# Fitting a nanobody to a NifU N-terminal domain

An exposed protein strand poses a particular chemical problem. Its backbone offers hydrogen bonds that water already satisfies, so a binder must replace them while also fitting the neighbouring side chains. Here the site combined strands, loops and a helix of the NIF system FeS cluster assembly NifU N-terminal domain-containing protein, possibly one domain of a larger chain. All structures and binding effects below were computed, and however reasonable they seem, none was measured.

Target: MNDFAKLFEFEDLGQVLVMLDRGDDGPEVRLYFKPDGLGVCSVACSNFPGDEDEQWDHAEKGFATVDSQGVHSIVAKAMKVVPASLG

Starting nanobody: QVQLVESGGGLVQAGGSLRLSCAASGFSLSSFNVYWYRQAPGKEREWVAAIKSSDGSTRYADSVKGRFTISRDNAKNTVYLQMNSLKPEDTAVYYCNVRYKYGPSMTFSYWGQGTQVTVSA

Backbone model:
Amino acid sequence: MNDFAKLFEFEDLGQVLVMLDRGDDGPEVRLYFKPDGLGVCSVACSNFPGDEDEQWDHAEKGFATVDSQGVHSIVAKAMKVVPASLG
Amino acid sequence: QVQLVESGGGLVQAGGSLRLSCAASGFSLSSFNVYWYRQAPGKEREWVAAIKSSDGSTRYADSVKGRFTISRDNAKNTVYLQMNSLKPEDTAVYYCNVRYKYGPSMTFSYWGQGTQVTVSA
Repeated sequence: MNDFAKLFEFEDLGQVLVMLDRGDDGPEVRLYFKPDGLGVCSVACSNFPGDEDEQWDHAEKGFATVDSQGVHSIVAKAMKVVPASLG
Repeated sequence: QVQLVESGGGLVQAGGSLRLSCAASGFSLSSFNVYWYRQAPGKEREWVAAIKSSDGSTRYADSVKGRFTISRDNAKNTVYLQMNSLKPEDTAVYYCNVRYKYGPSMTFSYWGQGTQVTVSA
């Protein structure tokens, strides 16, 4: 296996660590980040279609192609949806 | 400020009871699935119990069924784990984990800091 983790840094979001891993519901690409006023949070992309081999193929391709723009979009959306909708 | 804080841990003799609390501040737990996990020294973190936000349904690991009860009090923004008939093998740090699905494949997750439970023989 090549890399299992990629680190991105943003002026507005700080550091975001992206990991390819096995989650409770199968293979996942998980993004860890720390919003202001909150401890470390994460968002998982999971529940890929197919059998286990196909699910790993999806997760590996997603991890391999993740870039700064996609990471920012995912984390920024999470920071808007979760805290604001709960407040 | 957003916080998730476990409490209620302590030292108890085998056969005793404890009630753990997972209290949220700065956000509402009512929209979150809430999970209890535990981790004993030298072991991997293991799932214990869950309560769903959608219908309030509960699930338990086989090792705790009949002894532990997870419940939710939305007025107090708190989830509880009632632990009865405690055994030394229940000794662990207990963690609260909240999860919110905000897309077809996207799940937000946040962990509390944990509370120590020690069950003496």

Numbering is sequential along each chain. At the start, the nanobody's CDR3 lay alongside a target strand, with S105, T107 and S109 pairing backbone to backbone with target S46, A44 and S42. Each step edited the incumbent, the best nanobody so far.

## 1. S28->T

S28->T in CDR1 was predicted to be helpful. Serine had grazed target L86, and threonine lightly touched both S85 and L86. The extra methyl group may have fitted this loop better, though such faint contacts explain little. T28 was carried forward.

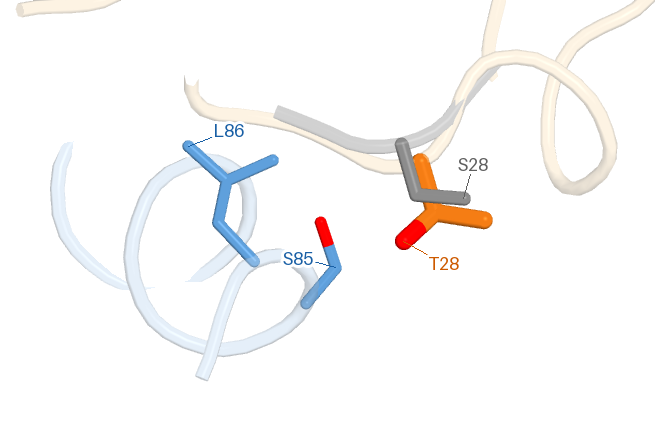
S28->T beside target S85 and L86, with the old side chain gray, the new one orange and target residues blue. Only one of the repeated predictions is pictured each time, with dashes for its possible hydrogen bonds; the text follows the consensus of the predictions, so the two can differ.

## 2. G26->Y + Y110->F

With G26->Y + Y110->F, predicted binding was greatly reduced, and no reliable pose emerged. In CDR1, G26 had only brushed target L86. In CDR3, Y110 had packed along target L38 to C41 and hydrogen-bonded to the G39 backbone. Either added bulk at 26 or the missing hydroxyl at 110 could have been responsible. Both edits were dropped.

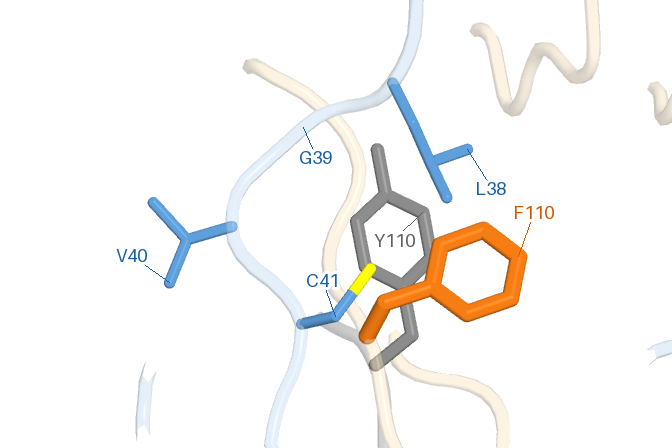
Y110->F with target L38, G39, V40 and C41.

## 3. N33->S + Y102->E

N33->S + Y102->E ranked higher and became the incumbent. CDR1 position 33 made no stable target contact with either residue. In CDR3, Y102 had rested on target V43, K77, A78 and V81, whereas glutamate formed a salt bridge with K77 and packed against L86.

The pose also shifted. Nanobody L4 replaced V2 against target L38, and nanobody F27 moved from target L86 to V82. Nanobody P104 gained a backbone hydrogen bond to target N47, while nanobody Y37 lost its bond to target D24. Charge pairing was a plausible contributor, but neither edit was tested alone.

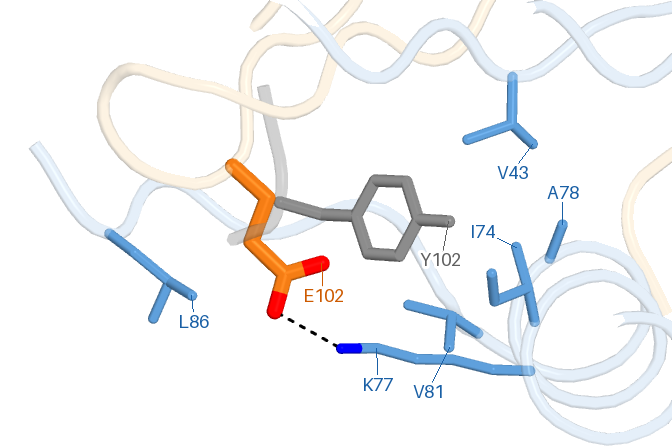
Y102->E with target V43, I74, K77, A78, V81 and L86.

## 4. F108->L

F108->L in CDR3 was predicted to weaken binding and was discarded. Phenylalanine had covered target V43 and A78, bridging strand and helix. Leucine reached A78 and V81 but left V43, and nanobody L4 lost target L38. A flat ring apparently spanned this gap better than a smaller, branched chain.

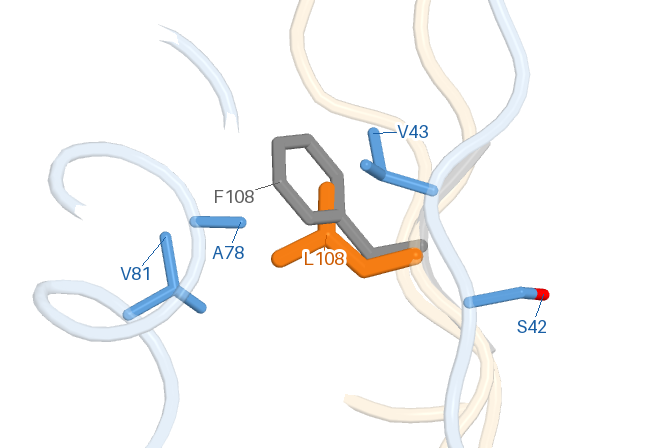
F108->L with target S42, V43, A78 and V81.

## 5. S109->D

S109->D in CDR3 left predicted binding essentially unchanged, so the incumbent stayed. Aspartate preserved the backbone pairing with target S42 and added a salt bridge to target R30. The cost of stripping water from both charges may have cancelled their attraction.

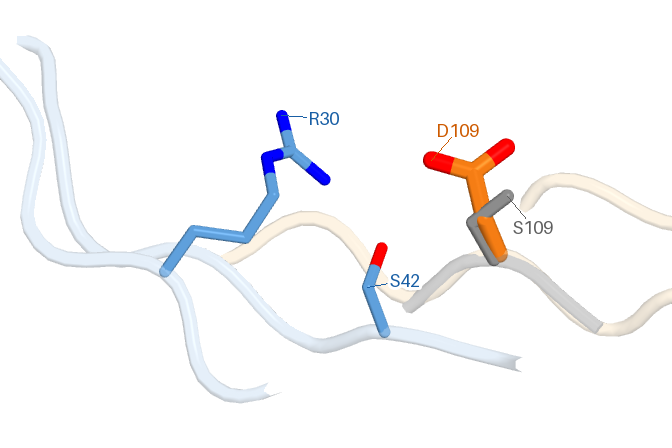
S109->D with target R30 and S42.

## 6. F108->Y + S109->D

F108->Y + S109->D was expected to help, and both edits were adopted. Tyrosine retained phenylalanine's contacts with target V43 and A78, and D109 again engaged target R30 and S42. Elsewhere, nanobody K101 gained a salt bridge to target D25. Because S109->D alone had been neutral, the gain pointed to tyrosine, by itself or together with aspartate. No specific contact of its hydroxyl explained this.

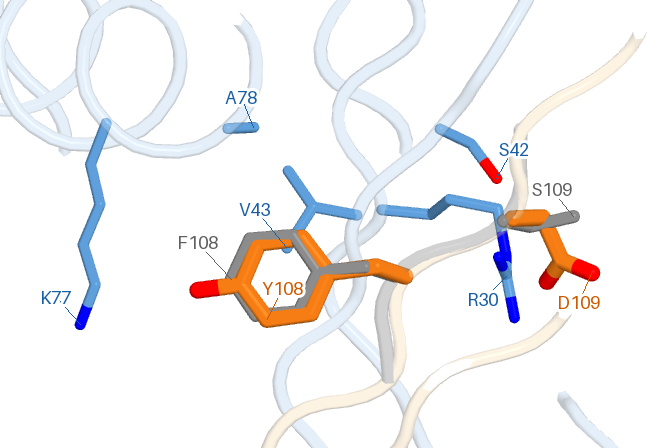
F108->Y + S109->D with target R30, S42, V43, K77 and A78.

## 7. S105->L

S105->L in CDR3 was predicted to be harmless but offered no advantage, and serine remained. Leucine kept the backbone hydrogen bond with target S46 and added packing against C45 and N47. That extra surface seemed to be worth little at this end of the strand.

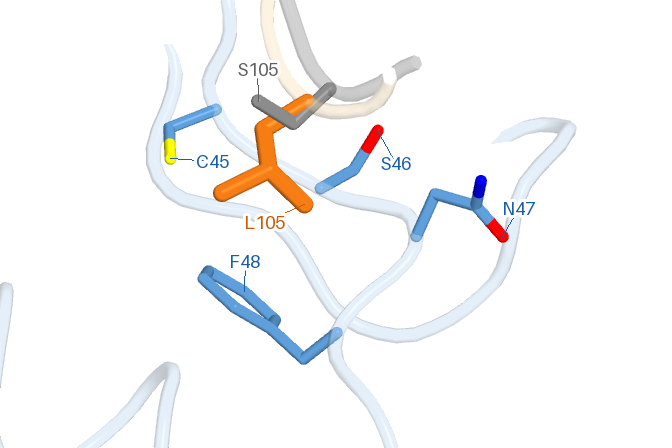
S105->L with target C45, S46, N47 and F48.

## 8. G26->D + Y110->R

G26->D + Y110->R ranked far lower and was rejected. The variant had no trustworthy pose. In the incumbent, G26 skimmed target V82, while Y110 now packed on target C41 and A78 and hydrogen-bonded to the A78 backbone. Both edits put charge near largely nonpolar surface, a likely penalty, but their effects could not be separated.

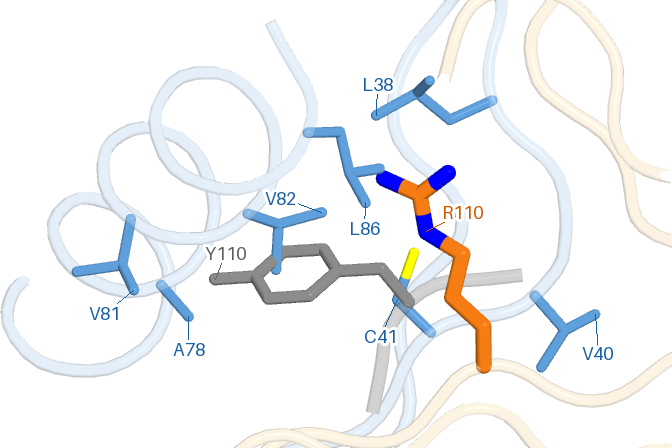
Y110->R with target L38, V40, C41, A78, V81, V82 and L86.

## 9. Y108->R

Y108->R was predicted to be very harmful, and the incumbent stood. Tyrosine's packing on target V43 and A78 gave way to a complex that could not be modelled with confidence. A flexible, charged chain was probably a poor substitute for a ring against these small hydrophobic residues.

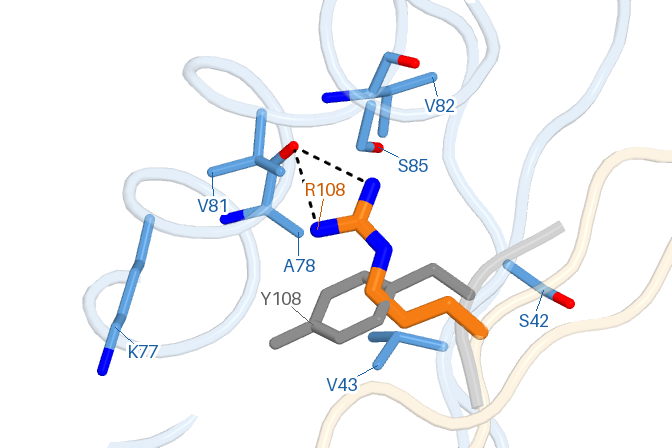
Y108->R with target S42, V43, K77, A78, V81, V82 and S85.

## 10. S105->T

S105->T ranked about level with the incumbent and was not retained. Threonine made the same backbone bond with target S46 as serine had. As with leucine, the result suggested that this position contributed mainly through its main chain.

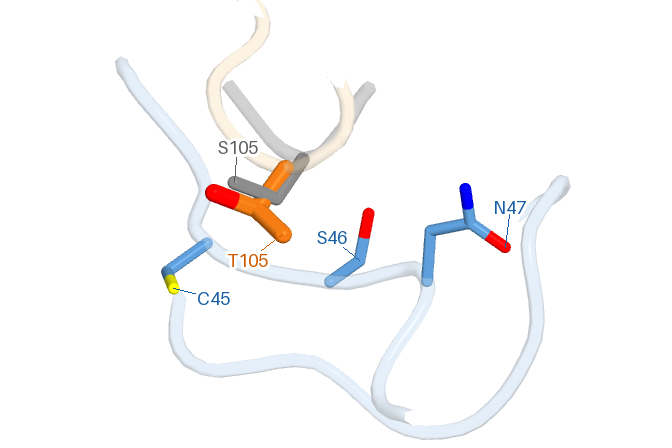
S105->T with target C45, S46 and N47.

## 11. Y108->W

Y108->W was expected to hurt badly, so tyrosine stayed. Tryptophan still packed on target V43 and A78. Nanobody F32 and Y110 gained contact with target V82, as did nanobody D109 with target S42, but nanobody E102 lost its salt bridge to target K77. The larger ring may have displaced its neighbours, although these changes did not fully explain so steep a fall. Additional contacts did not guarantee a better design.

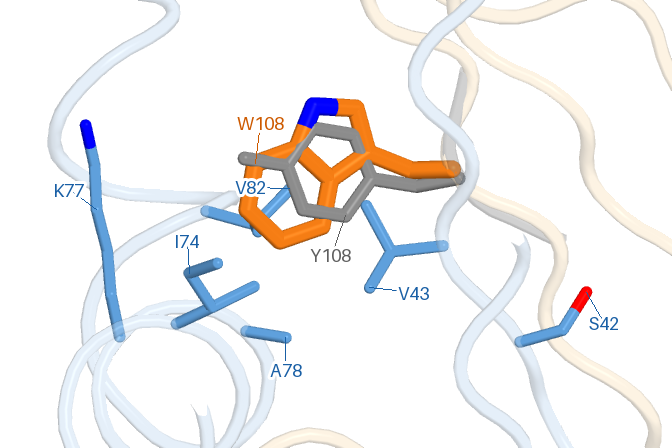
Y108->W with target S42, V43, I74, K77, A78 and V82.

## 12. Y110->D

Y110->D was predicted to weaken binding severely and was set aside. No dependable pose remained. Aspartate was presumably too short and polar to replace tyrosine's packing on target C41 and A78 or reach the A78 backbone. As a lone edit, it showed that changing position 110 could by itself undo the modelled interface.

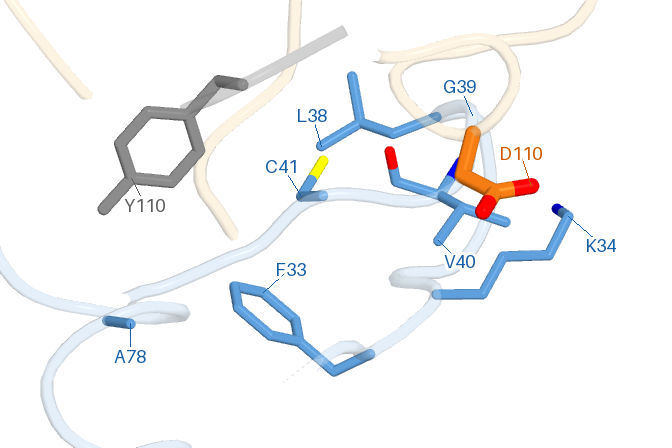
Y110->D laid onto the earlier design's pose, with target F33, K34, L38 to C41 and A78.

## 13. T107->V + Y110->G

After T107->V + Y110->G, predicted binding was sharply reduced, and neither edit was kept. The nanobody's placement became uncertain. In CDR3, T107 had paired with the backbone of target A44, which valine could in principle also do. Glycine removed the entire ring that lay on target C41 and A78, making it the likelier cause, though T107->V was never tested separately.

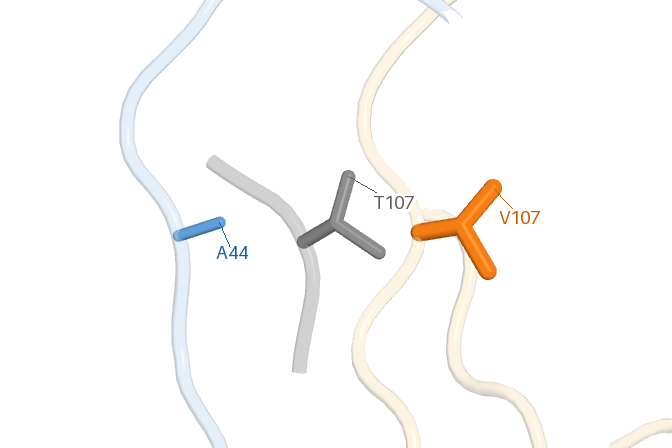
T107->V laid onto the earlier design's pose, with target A44.

## 14. S105->Y

With S105->Y, predicted binding was about the same, and the incumbent was kept. Tyrosine maintained the backbone bond with target S46 and leaned against N47. Small, branched and aromatic side chains had all fared alike here, consistent with a role that depended on the backbone.

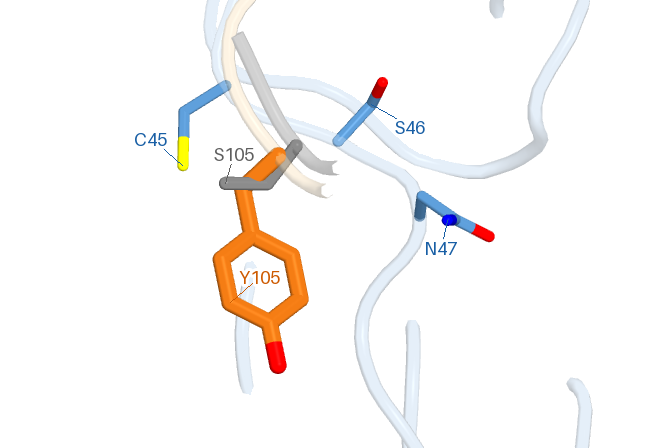
S105->Y with target C45, S46 and N47.

## 15. F32->W

F32->W in CDR1 was predicted to strengthen binding and joined the incumbent. Phenylalanine had packed on target P83, yet tryptophan held no consistent target contact. The contacts therefore did not explain the gain; an effect on the nanobody's own loop shape was one possibility.

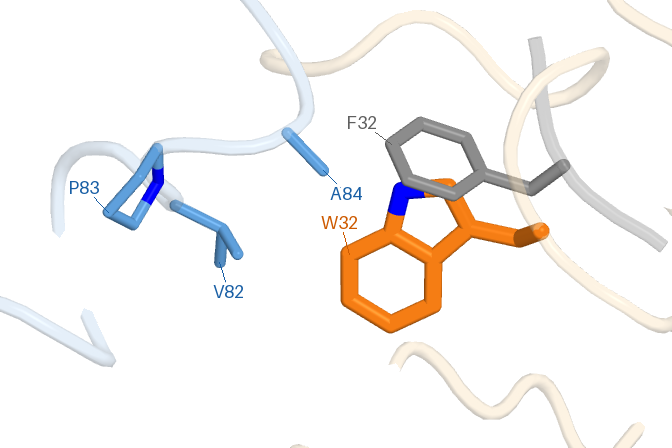
F32->W with target V82, P83 and A84.

## 16. G26->S

G26->S ranked higher and was accepted. Glycine had by now no persistent target contact, whereas serine lightly touched target V82, S85 and L86. A small, neutral side chain may have steadied CDR1 beside this loop. The earlier tyrosine and aspartate had both accompanied edits at 110, so their own effects remained unknown.

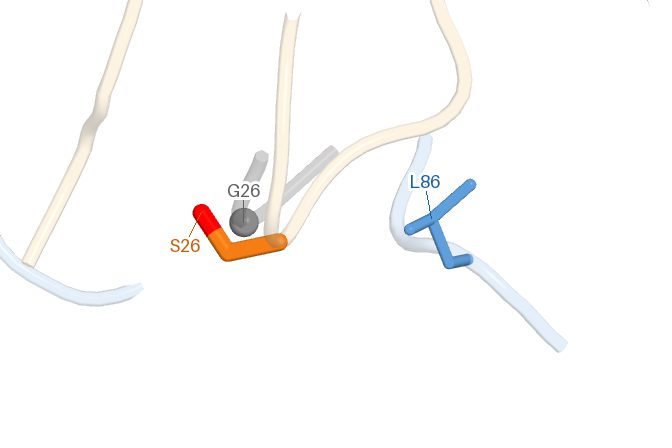
G26->S beside target L86.

## What the target wants from a binder

The best design overall ranked far higher than the start and had a confidently predicted interface. It carried G26->S + S28->T + F32->W + N33->S + Y102->E + F108->Y + S109->D.

Final nanobody: QVQLVESGGGLVQAGGSLRLSCAASSFTLSSWSVYWYRQAPGKEREWVAAIKSSDGSTRYADSVKGRFTISRDNAKNTVYLQMNSLKPEDTAVYYCNVRYKEGPSMTYDYWGQGTQVTVSA

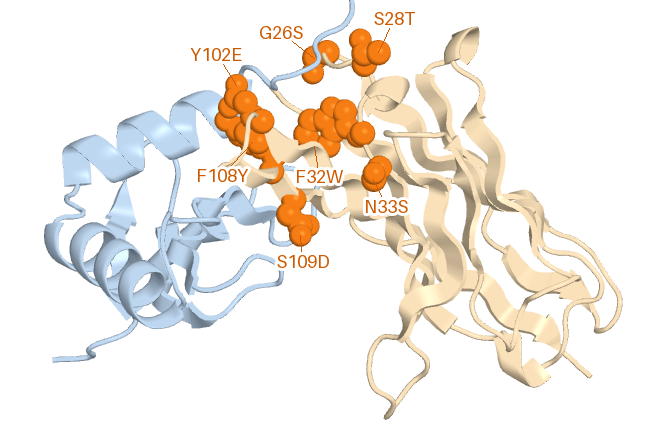
The whole final complex, with the target pale blue, the nanobody pale orange and side chains that differ from the start as orange spheres.

The predictions favored a CDR3 whose positions 105, 107 and 109 paired with the backbone of target S46, A44 and S42. Position 105 accepted every side chain tried, and 109 took serine or aspartate. Position 108 was more selective: over target V43 and A78, tyrosine fared best, followed by phenylalanine. Tyrosine was also favored at 110, where it packed on target C41 and V82 and hydrogen-bonded to the A78 backbone.

Around this core, the predictions favored small polar residues at 26 and 28 and tryptophan at 32, which finally rested on target V82. Nanobody K101 paired with target D25. Glutamate at 102 arrived in a favorable pair of edits but ended up against target P83. Neither its salt bridge to target K77 nor that of nanobody D109 to target R30 appeared in the final model, so neither looked essential.

The predictions argued against leucine, and strongly against arginine or tryptophan, at 108. They also discouraged replacing Y110: every variant lacking it lost a credible pose, although only aspartate was tested alone.